# Side-chain substitutions in a nanobody against ferrous iron transport protein A

The target is ferrous iron transport protein A from Gammaproteobacteria.

Target sequence: MSQSMLSATMSTARQSATCRYPLCDCTPGQACRLVSIDGNRALINRLMGLGVRIGAEIRVVQQRGQDVVITSTGNRIALGGVIARHLQVESLT

Starting nanobody, numbered sequentially rather than by an antibody scheme: EVQLVESGGGLVQPGGSLRLSCTTSTSVSSLVITGWYRQAPGKQRELVASIFSDGGTHYADSMKGRFTISRDNARNTVFLEMNNLTTEDTAVYYCNALLRRADGFFDPYWGQGTQVTVSS

Folding the sequences together gives this model.
């Protein structure tokens, strides 16, 4: 099922479907997927250089206030709240 | 550039204790997240404990109750107190620090590691 088809279907039915939320609201230990980055190209490129790209599976390891430490395949990346609030994720369950 | 120097490793008997120190070349209060990782032979590096600049701590589940992370801002030092050690704790222990940039990203820094060996 294509991403755009799935998204459109879920938007129409969600009042019952996919929930997107900021990375800082992801439950520690829960697997999430990065679905969008709300920011300019410089921000997106910097995140991609750290291995944080749209479609990536992310787990929150630590969280303190709005600061988060995430991991993907053993890479640990810390993001301040001013960055983390621009990352939209969805649960992988 | 931030420099991290670990010390306090060594040989200890099972059930024993060690205190690791990590001295930083910059103020510990400007290092948002400081922590300890370890790597046993043939295994991947794993988090042991971390401490935020505001004092918040985090421990890997396998370390709960046995290890304590703390810091001394005046000496720019972060400590790991390790108690009730077993042979499974044998590893090289690395200090790690994350320095917050003005843009909200963090720069990681690593020490060279200190060997901890738990053996009868």

All structures and effects on binding described here come from computation, and none has been measured.

## The strands around target Asp67 and Arg76

The first mutant carries R100L in CDR3, and its predicted binding is better than that of the starting design. Binder Arg100 forms a salt bridge with target Asp67, whereas leucine only grazes Asp67 and Gly80. Elsewhere, binder Ser50 gains a hydrogen bond to target Arg76, and binder Asp54 settles against target Arg64. These adjustments may outweigh the lost ion pair. The mutant becomes the baseline, the design on which further substitutions are made.

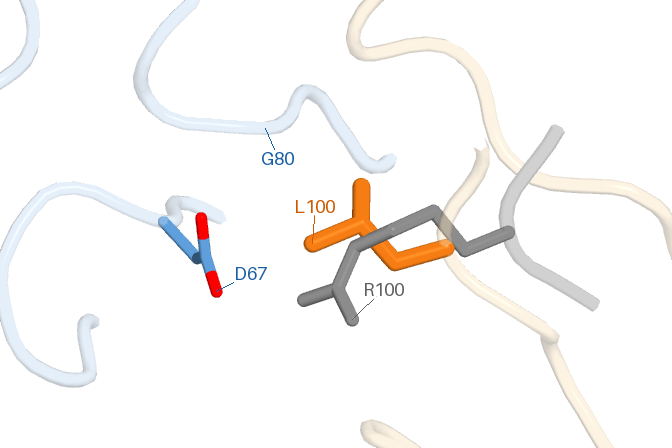
R100L beside target Asp67 and Gly80, with the old side chain in gray, the new one in orange and target residues in blue. These views use one predicted model apiece and draw its polar contacts as dashes; some don't hold up in repeat predictions, and the text doesn't count them.

The next mutant combines H58Y in CDR2 with L98D in CDR3, and its modelled engagement with the target intensifies. Binder His58 lies against target Val61, while the larger tyrosine reaches Pro28 and Gln62. Binder Leu98 only brushes target Ala78, while aspartate rests against it and forms a salt bridge with Arg76. That arginine also gains a contact with binder Tyr37 and a hydrogen bond from Asn96, although it parts from binder Leu47 and Ser50. Pairing its positive charge with a carboxylate plausibly helps, but the two substitutions cannot be credited separately. Both enter the baseline.

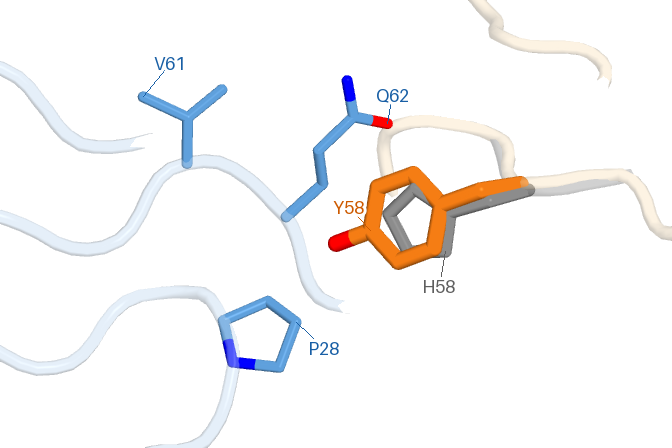
H58Y with target Pro28, Val61 and Gln62, the old binder superimposed on the new pose.

According to the prediction, Y58N together with D98L greatly lowers affinity for the target. Binder Asn58 keeps the contact with target Gln62 but no longer reaches Pro28. Restoring Leu98 removes the salt bridge to target Arg76, and the hydrogen bonds from binder Tyr37 and Asn96 to that arginine disappear too. This suggests a mutually supporting polar network, though loss of the aromatic ring may also contribute. The baseline keeps Tyr58 and Asp98.

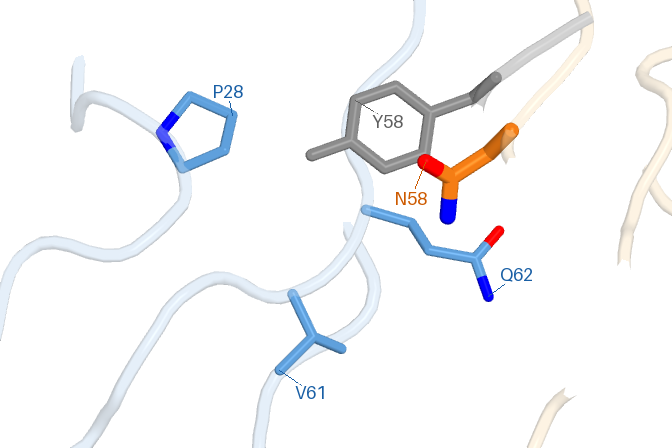
Y58N with target Pro28, Val61 and Gln62.

Assessed against the baseline, the CDR1 mutant I33V is predicted to bind far less strongly. Binder Ile33 makes only glancing contact with target Gln62 and Val69, yet with valine, a single carbon smaller, the complex cannot be modelled reliably. Such light contacts do not explain so large an effect. Ile33 is retained.

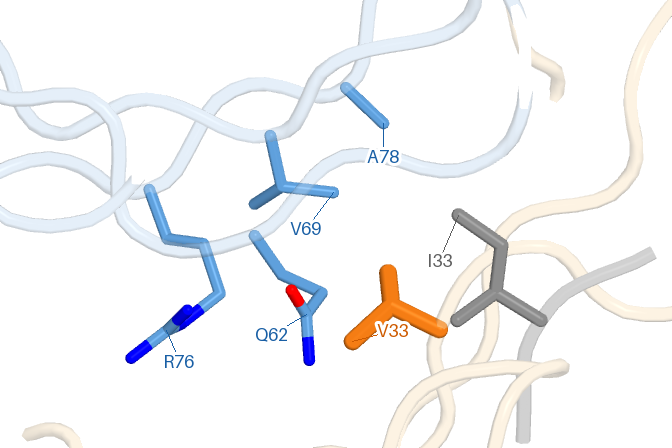
I33V with target Gln62, Val69, Arg76 and Ala78.

If S50E in CDR2 and N96R in CDR3 are engineered into the binder, the target is expected to find it a much looser partner. Binder Ser50 hydrogen-bonds to target Gln62, whereas glutamate pairs with Arg76. Binder Asn96 hydrogen-bonds to Arg76, whereas the new arginine scarcely meets it. The salt bridge from binder Asp98 is also lost, so one ion pair merely replaces another, while an extra positive charge sits near the target's own. This reorganization may account for the decline, and neither substitution is kept.

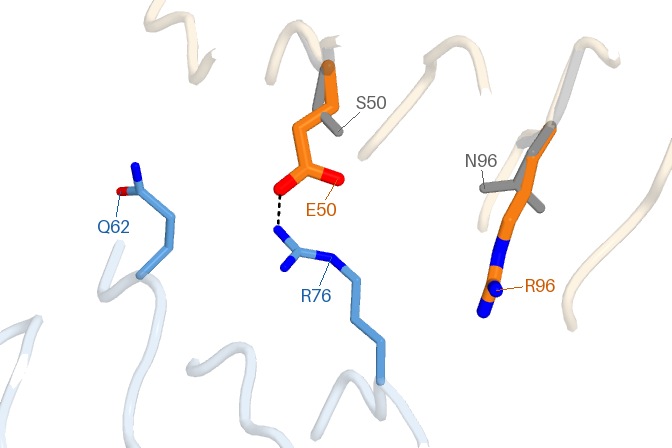
S50E and N96R with target Gln62 and Arg76, the old binder superimposed on the new pose.

## The target's helices and the region of Arg64

In the mutant bearing V32L in CDR1 and F105H in CDR3, the binder's predicted hold on the target is far weaker. In the baseline, binder Val32 just skims target Asp67, while Phe105 nestles among target Leu43, Arg46, Leu47, Leu50, Leu79 and Ile83, a largely helical and hydrophobic patch. The mutant has no dependable placement. A polar imidazole probably suits this patch poorly, although the added bulk at position 32 may share responsibility. Both substitutions are discarded.

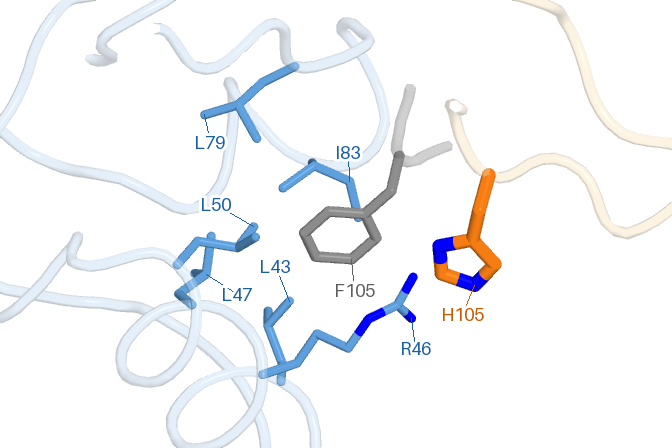
F105H overlaid on the baseline pose, with target Leu43, Arg46, Leu47, Leu50, Leu79 and Ile83.

After G56S in CDR2, computed binding is far worse than that of the baseline. Binder Gly56 lies at the fringe of target Arg64, and the serine mutant yields no trustworthy arrangement of the two proteins. The contact itself offers little explanation, but glycine can adopt backbone angles that are costly for other residues, and the loop may need that freedom. Gly56 stays.

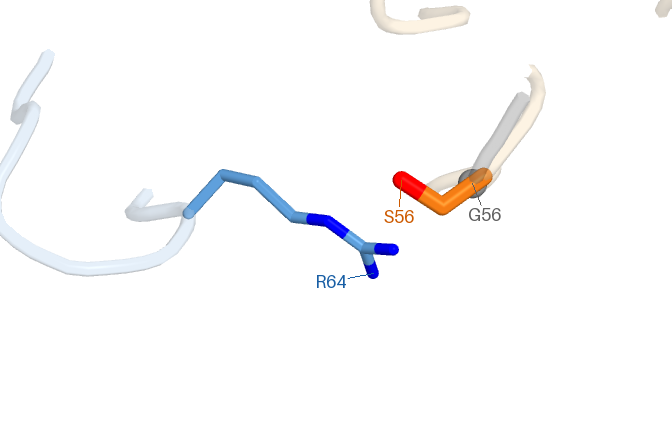
G56S overlaid on the baseline pose, with target Arg64.

The F105Y mutant's engagement with the target is predicted to fade sharply. The phenyl ring of binder Phe105 sits among the target's leucines and Ile83, and once a hydroxyl is added, no reliable complex emerges. Burying a hydroxyl without a hydrogen-bonding partner is costly, and the patch may also lack room for it. Since this substitution is made alone, it shows that position 105 is itself sensitive. The baseline is unchanged.

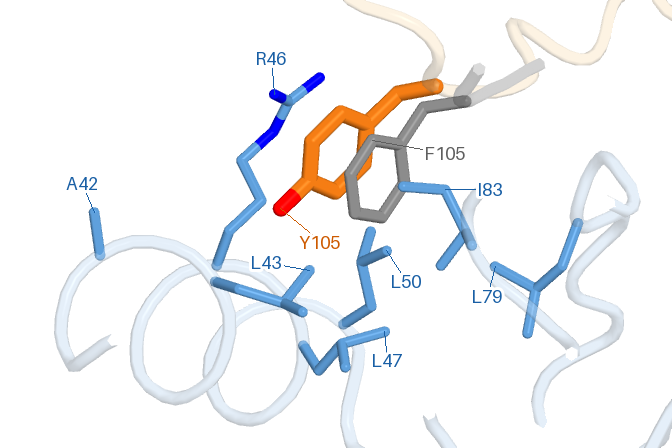
F105Y overlaid on the baseline pose, with target Ala42, Leu43, Arg46, Leu47, Leu50, Leu79 and Ile83.

By computation, G104S in CDR3 lowers affinity for the target severely. Binder Gly104 makes a main-chain hydrogen bond with the backbone of target Gly80, in a loop. With serine the binder adopts a different pose, the bond is absent, and the residue only brushes target Ala78. The close approach of the two backbones may leave no space for a side chain, and glycine is retained.

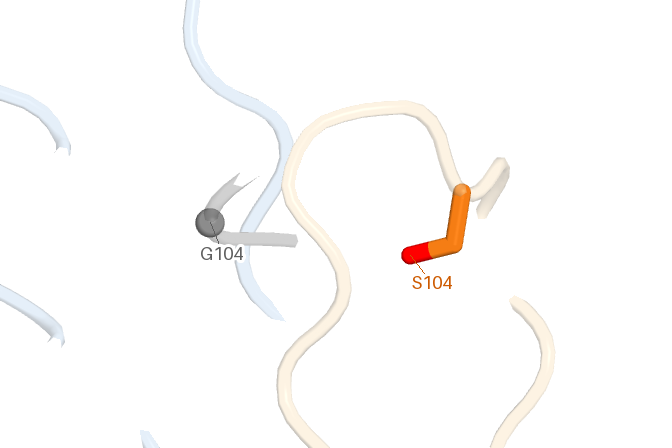
G104S with the old binder superimposed on the new pose and no target residue near enough to be drawn.

When D54M in CDR2 and D103E in CDR3 are assessed together, the mutant is predicted to bind much less strongly than the baseline. Binder Asp54 ordinarily forms a salt bridge with target Arg64, and Asp103 forms one with target Arg46. Methionine removes the first charge and glutamate extends the second, but the mutant cannot be positioned with confidence, so the effect cannot be apportioned. Neither is carried forward.

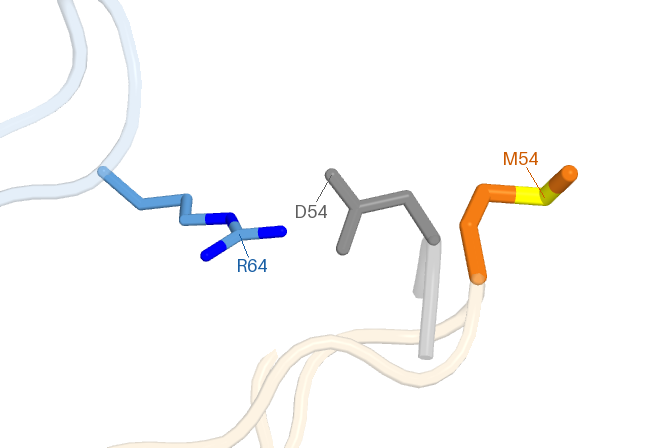
D54M overlaid on the baseline pose, with target Arg64.

With F105M engineered in, the binder is expected to be a far looser partner for the target. Methionine still touches target Leu79 and Ile83, but loses the contacts that phenylalanine makes with the helical residues Leu43, Arg46, Leu47 and Leu50. Hydrophobicity alone therefore seems insufficient. Taken with the tyrosine and histidine mutants, this points to a need for a broad, nonpolar ring, and Phe105 remains.

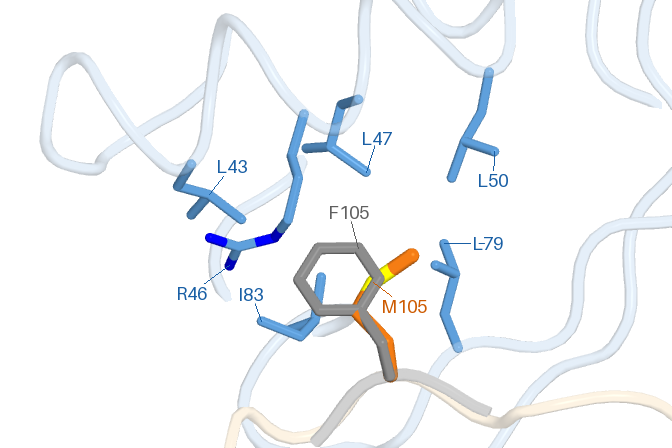
F105M with target Leu43, Arg46, Leu47, Leu50, Leu79 and Ile83.

In the mutant with D103E alone, the binder's computed hold on the target is much weaker. Binder Asp103 pairs with target Arg46, whereas glutamate gives no credible bound structure despite having the same charge. Side-chain length evidently matters, perhaps for the ion pair or for the shape of CDR3. The substitution is rejected. Because it could account for the earlier double mutant unaided, the effect of D54M remains unknown.

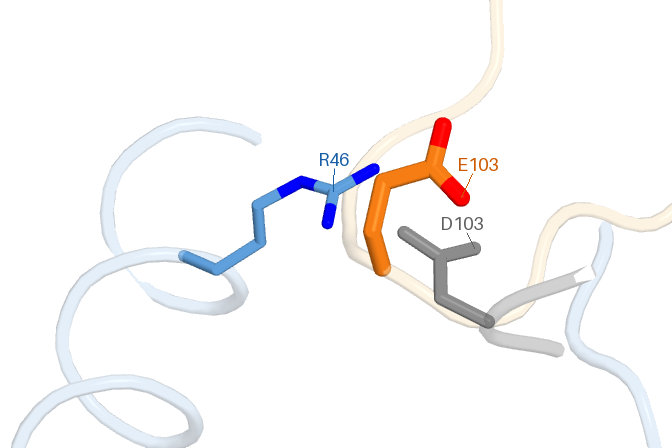
D103E overlaid on the baseline pose, with target Arg46.

## The binder's loops along the target's strands

Predicted binding after L100R is better than that of the baseline. Binder Leu100 has no persistent contact with the target at this stage, and arginine restores the salt bridge to target Asp67. This reverses the first substitution, yet each direction is favored in its own setting. The binder has since acquired Tyr58 and Asp98, which may seat it so that the ion pair comes without a cost elsewhere. Arg100 joins the baseline.

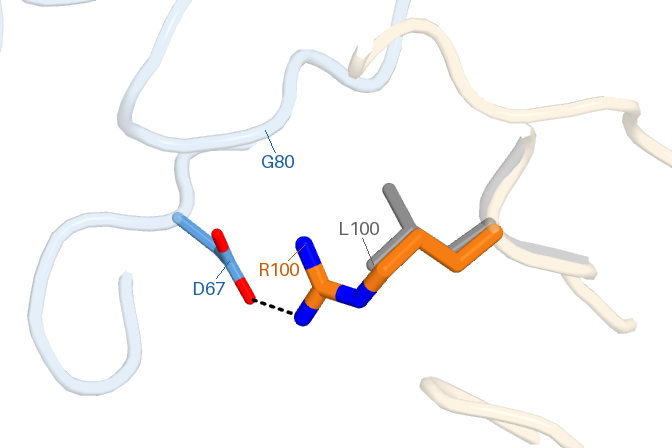
L100R with target Asp67 and Gly80.

With F52P in CDR2, modelled engagement with the target falls away steeply. Binder Phe52 lies against target Arg64, whereas proline contacts Gln62 instead. An aromatic face is a good partner for arginine, and proline both removes that face and constrains the backbone, either of which could explain the loss. Phe52 is kept.

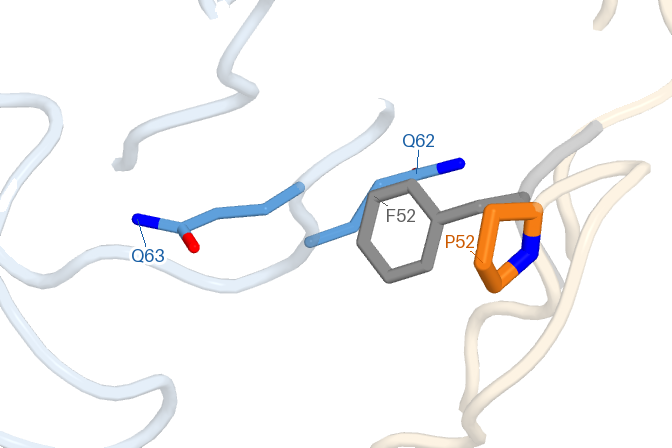
F52P with target Gln62 and Gln63, the old binder superimposed on the new pose.

Tried on the baseline that now contains Arg100, I33V is predicted to reduce affinity greatly. Binder Ile33 lightly touches target Gln62, Val69 and Arg76, and valine keeps only the marginal contact with Gln62. A large loss in both backgrounds suggests that isoleucine fills a space or supports the neighboring loops, though the contacts cannot establish this. The substitution is again set aside.

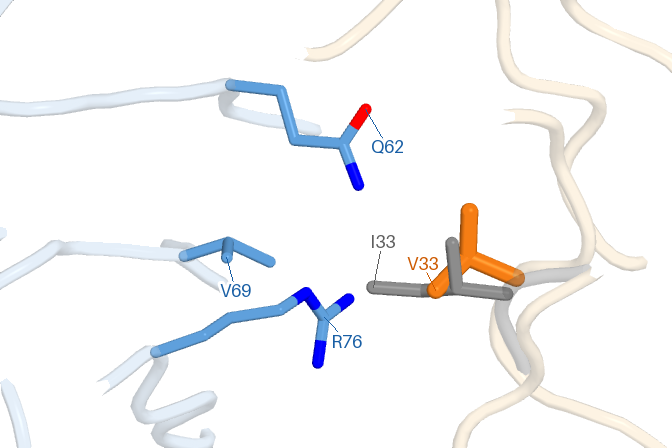
I33V with target Gln62, Val69 and Arg76.

The CDR2 mutant S50L is computed to bind the target far less strongly than the baseline. Binder Ser50 hydrogen-bonds to target Gln62, and leucine trades that bond for nonpolar contact with Val69. Binder Ile33 and Phe52 gain contacts with target Val69 and Gln62 respectively, but binder Trp110 parts from target Arg76. As with the earlier glutamate, a larger residue here accompanies a disturbance around Arg76, which suggests that a small polar side chain fits best. Ser50 remains.

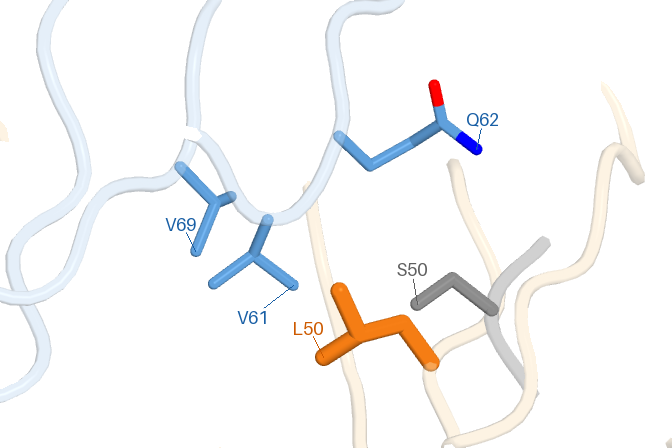
S50L with target Val61, Gln62 and Val69.

If G56M in CDR2 and F106W in CDR3 are introduced together, the target is predicted to find the binder a much looser partner. Methionine makes fuller contact with target Arg64 than glycine does, and tryptophan covers target Asp67, Ala78, Leu79 and Gly80, just as phenylalanine does. However, binder Arg100 loses its salt bridge to Asp67, and binder Gly104 its backbone bond to Gly80. Added bulk at either position may displace these precise interactions. Neither substitution is adopted.

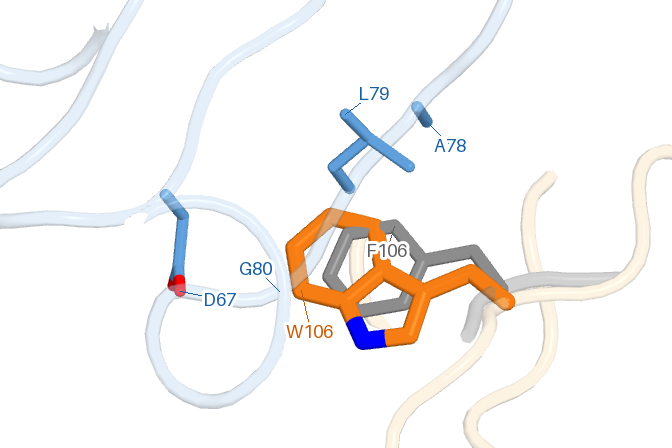
F106W with target Asp67, Ala78, Leu79 and Gly80.

In the mutant combining I33V and G56S, the binder's modelled hold on the target is far weaker. In the baseline, binder Ile33 skims target Gln62, Val69 and Arg76, and Gly56 grazes target Arg64. The mutant gives no reliable complex for comparison. Each substitution is already unfavorable alone, and there is no sign that one compensates for the other. The baseline stands.

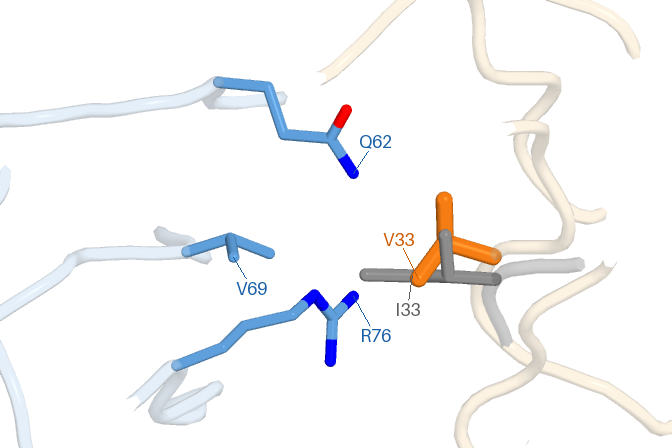
I33V in the double mutant, with target Gln62, Val69 and Arg76.

## The interface as a whole

The best design overall differs from the starting nanobody by H58Y and L98D, position 100 having returned to arginine. Its predicted binding is far better than that of the start, and its interface is modelled with moderate confidence.

Final sequence: EVQLVESGGGLVQPGGSLRLSCTTSTSVSSLVITGWYRQAPGKQRELVASIFSDGGTYYADSMKGRFTISRDNARNTVFLEMNNLTTEDTAVYYCNADLRRADGFFDPYWGQGTQVTVSS

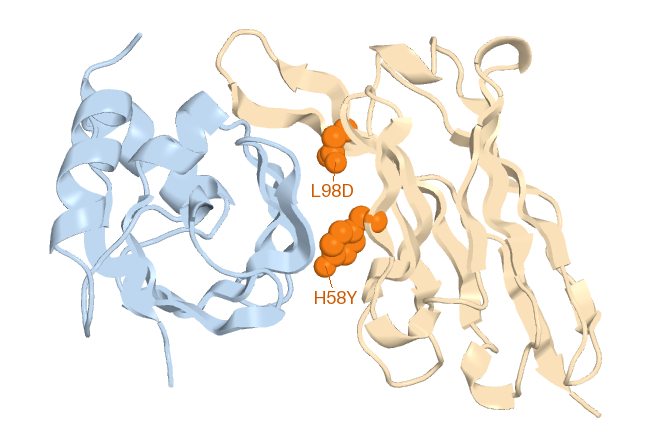
The whole final complex, with the target in pale blue, the binder in pale orange and the side chains that differ from the start as orange spheres.

The predictions favor a binder with a nonpolar aromatic anchor and well-matched charges. Binder Phe105 fills the target's leucine-rich patch, Phe106 covers target Ala78 to Gly80, and Gly104 bonds to the backbone of target Gly80. Binder Asp54, Asp98 and Asp103 meet target Arg64, Arg76 and Arg46 respectively, and binder Tyr37, Asn96 and Trp110 complete the surroundings of Arg76. Along the strands, the favored binder has a small polar Ser50 at target Gln62, an aromatic Phe52 at Arg64, and Tyr58 against Gln62 and hydrogen-bonded to the backbone of Val61. Once Tyr58 and Asp98 are present, arginine is preferred at binder position 100, opposite target Asp67.

The same predictions disfavor a polar or slender residue at binder position 105, side chains in place of Gly56 or Gly104, bulk at position 50, proline at position 52, and changes that break up the network around target Arg76. Even conservative substitutions call for caution, since shortening binder Ile33 or lengthening Asp103 by a single carbon carries a large predicted cost.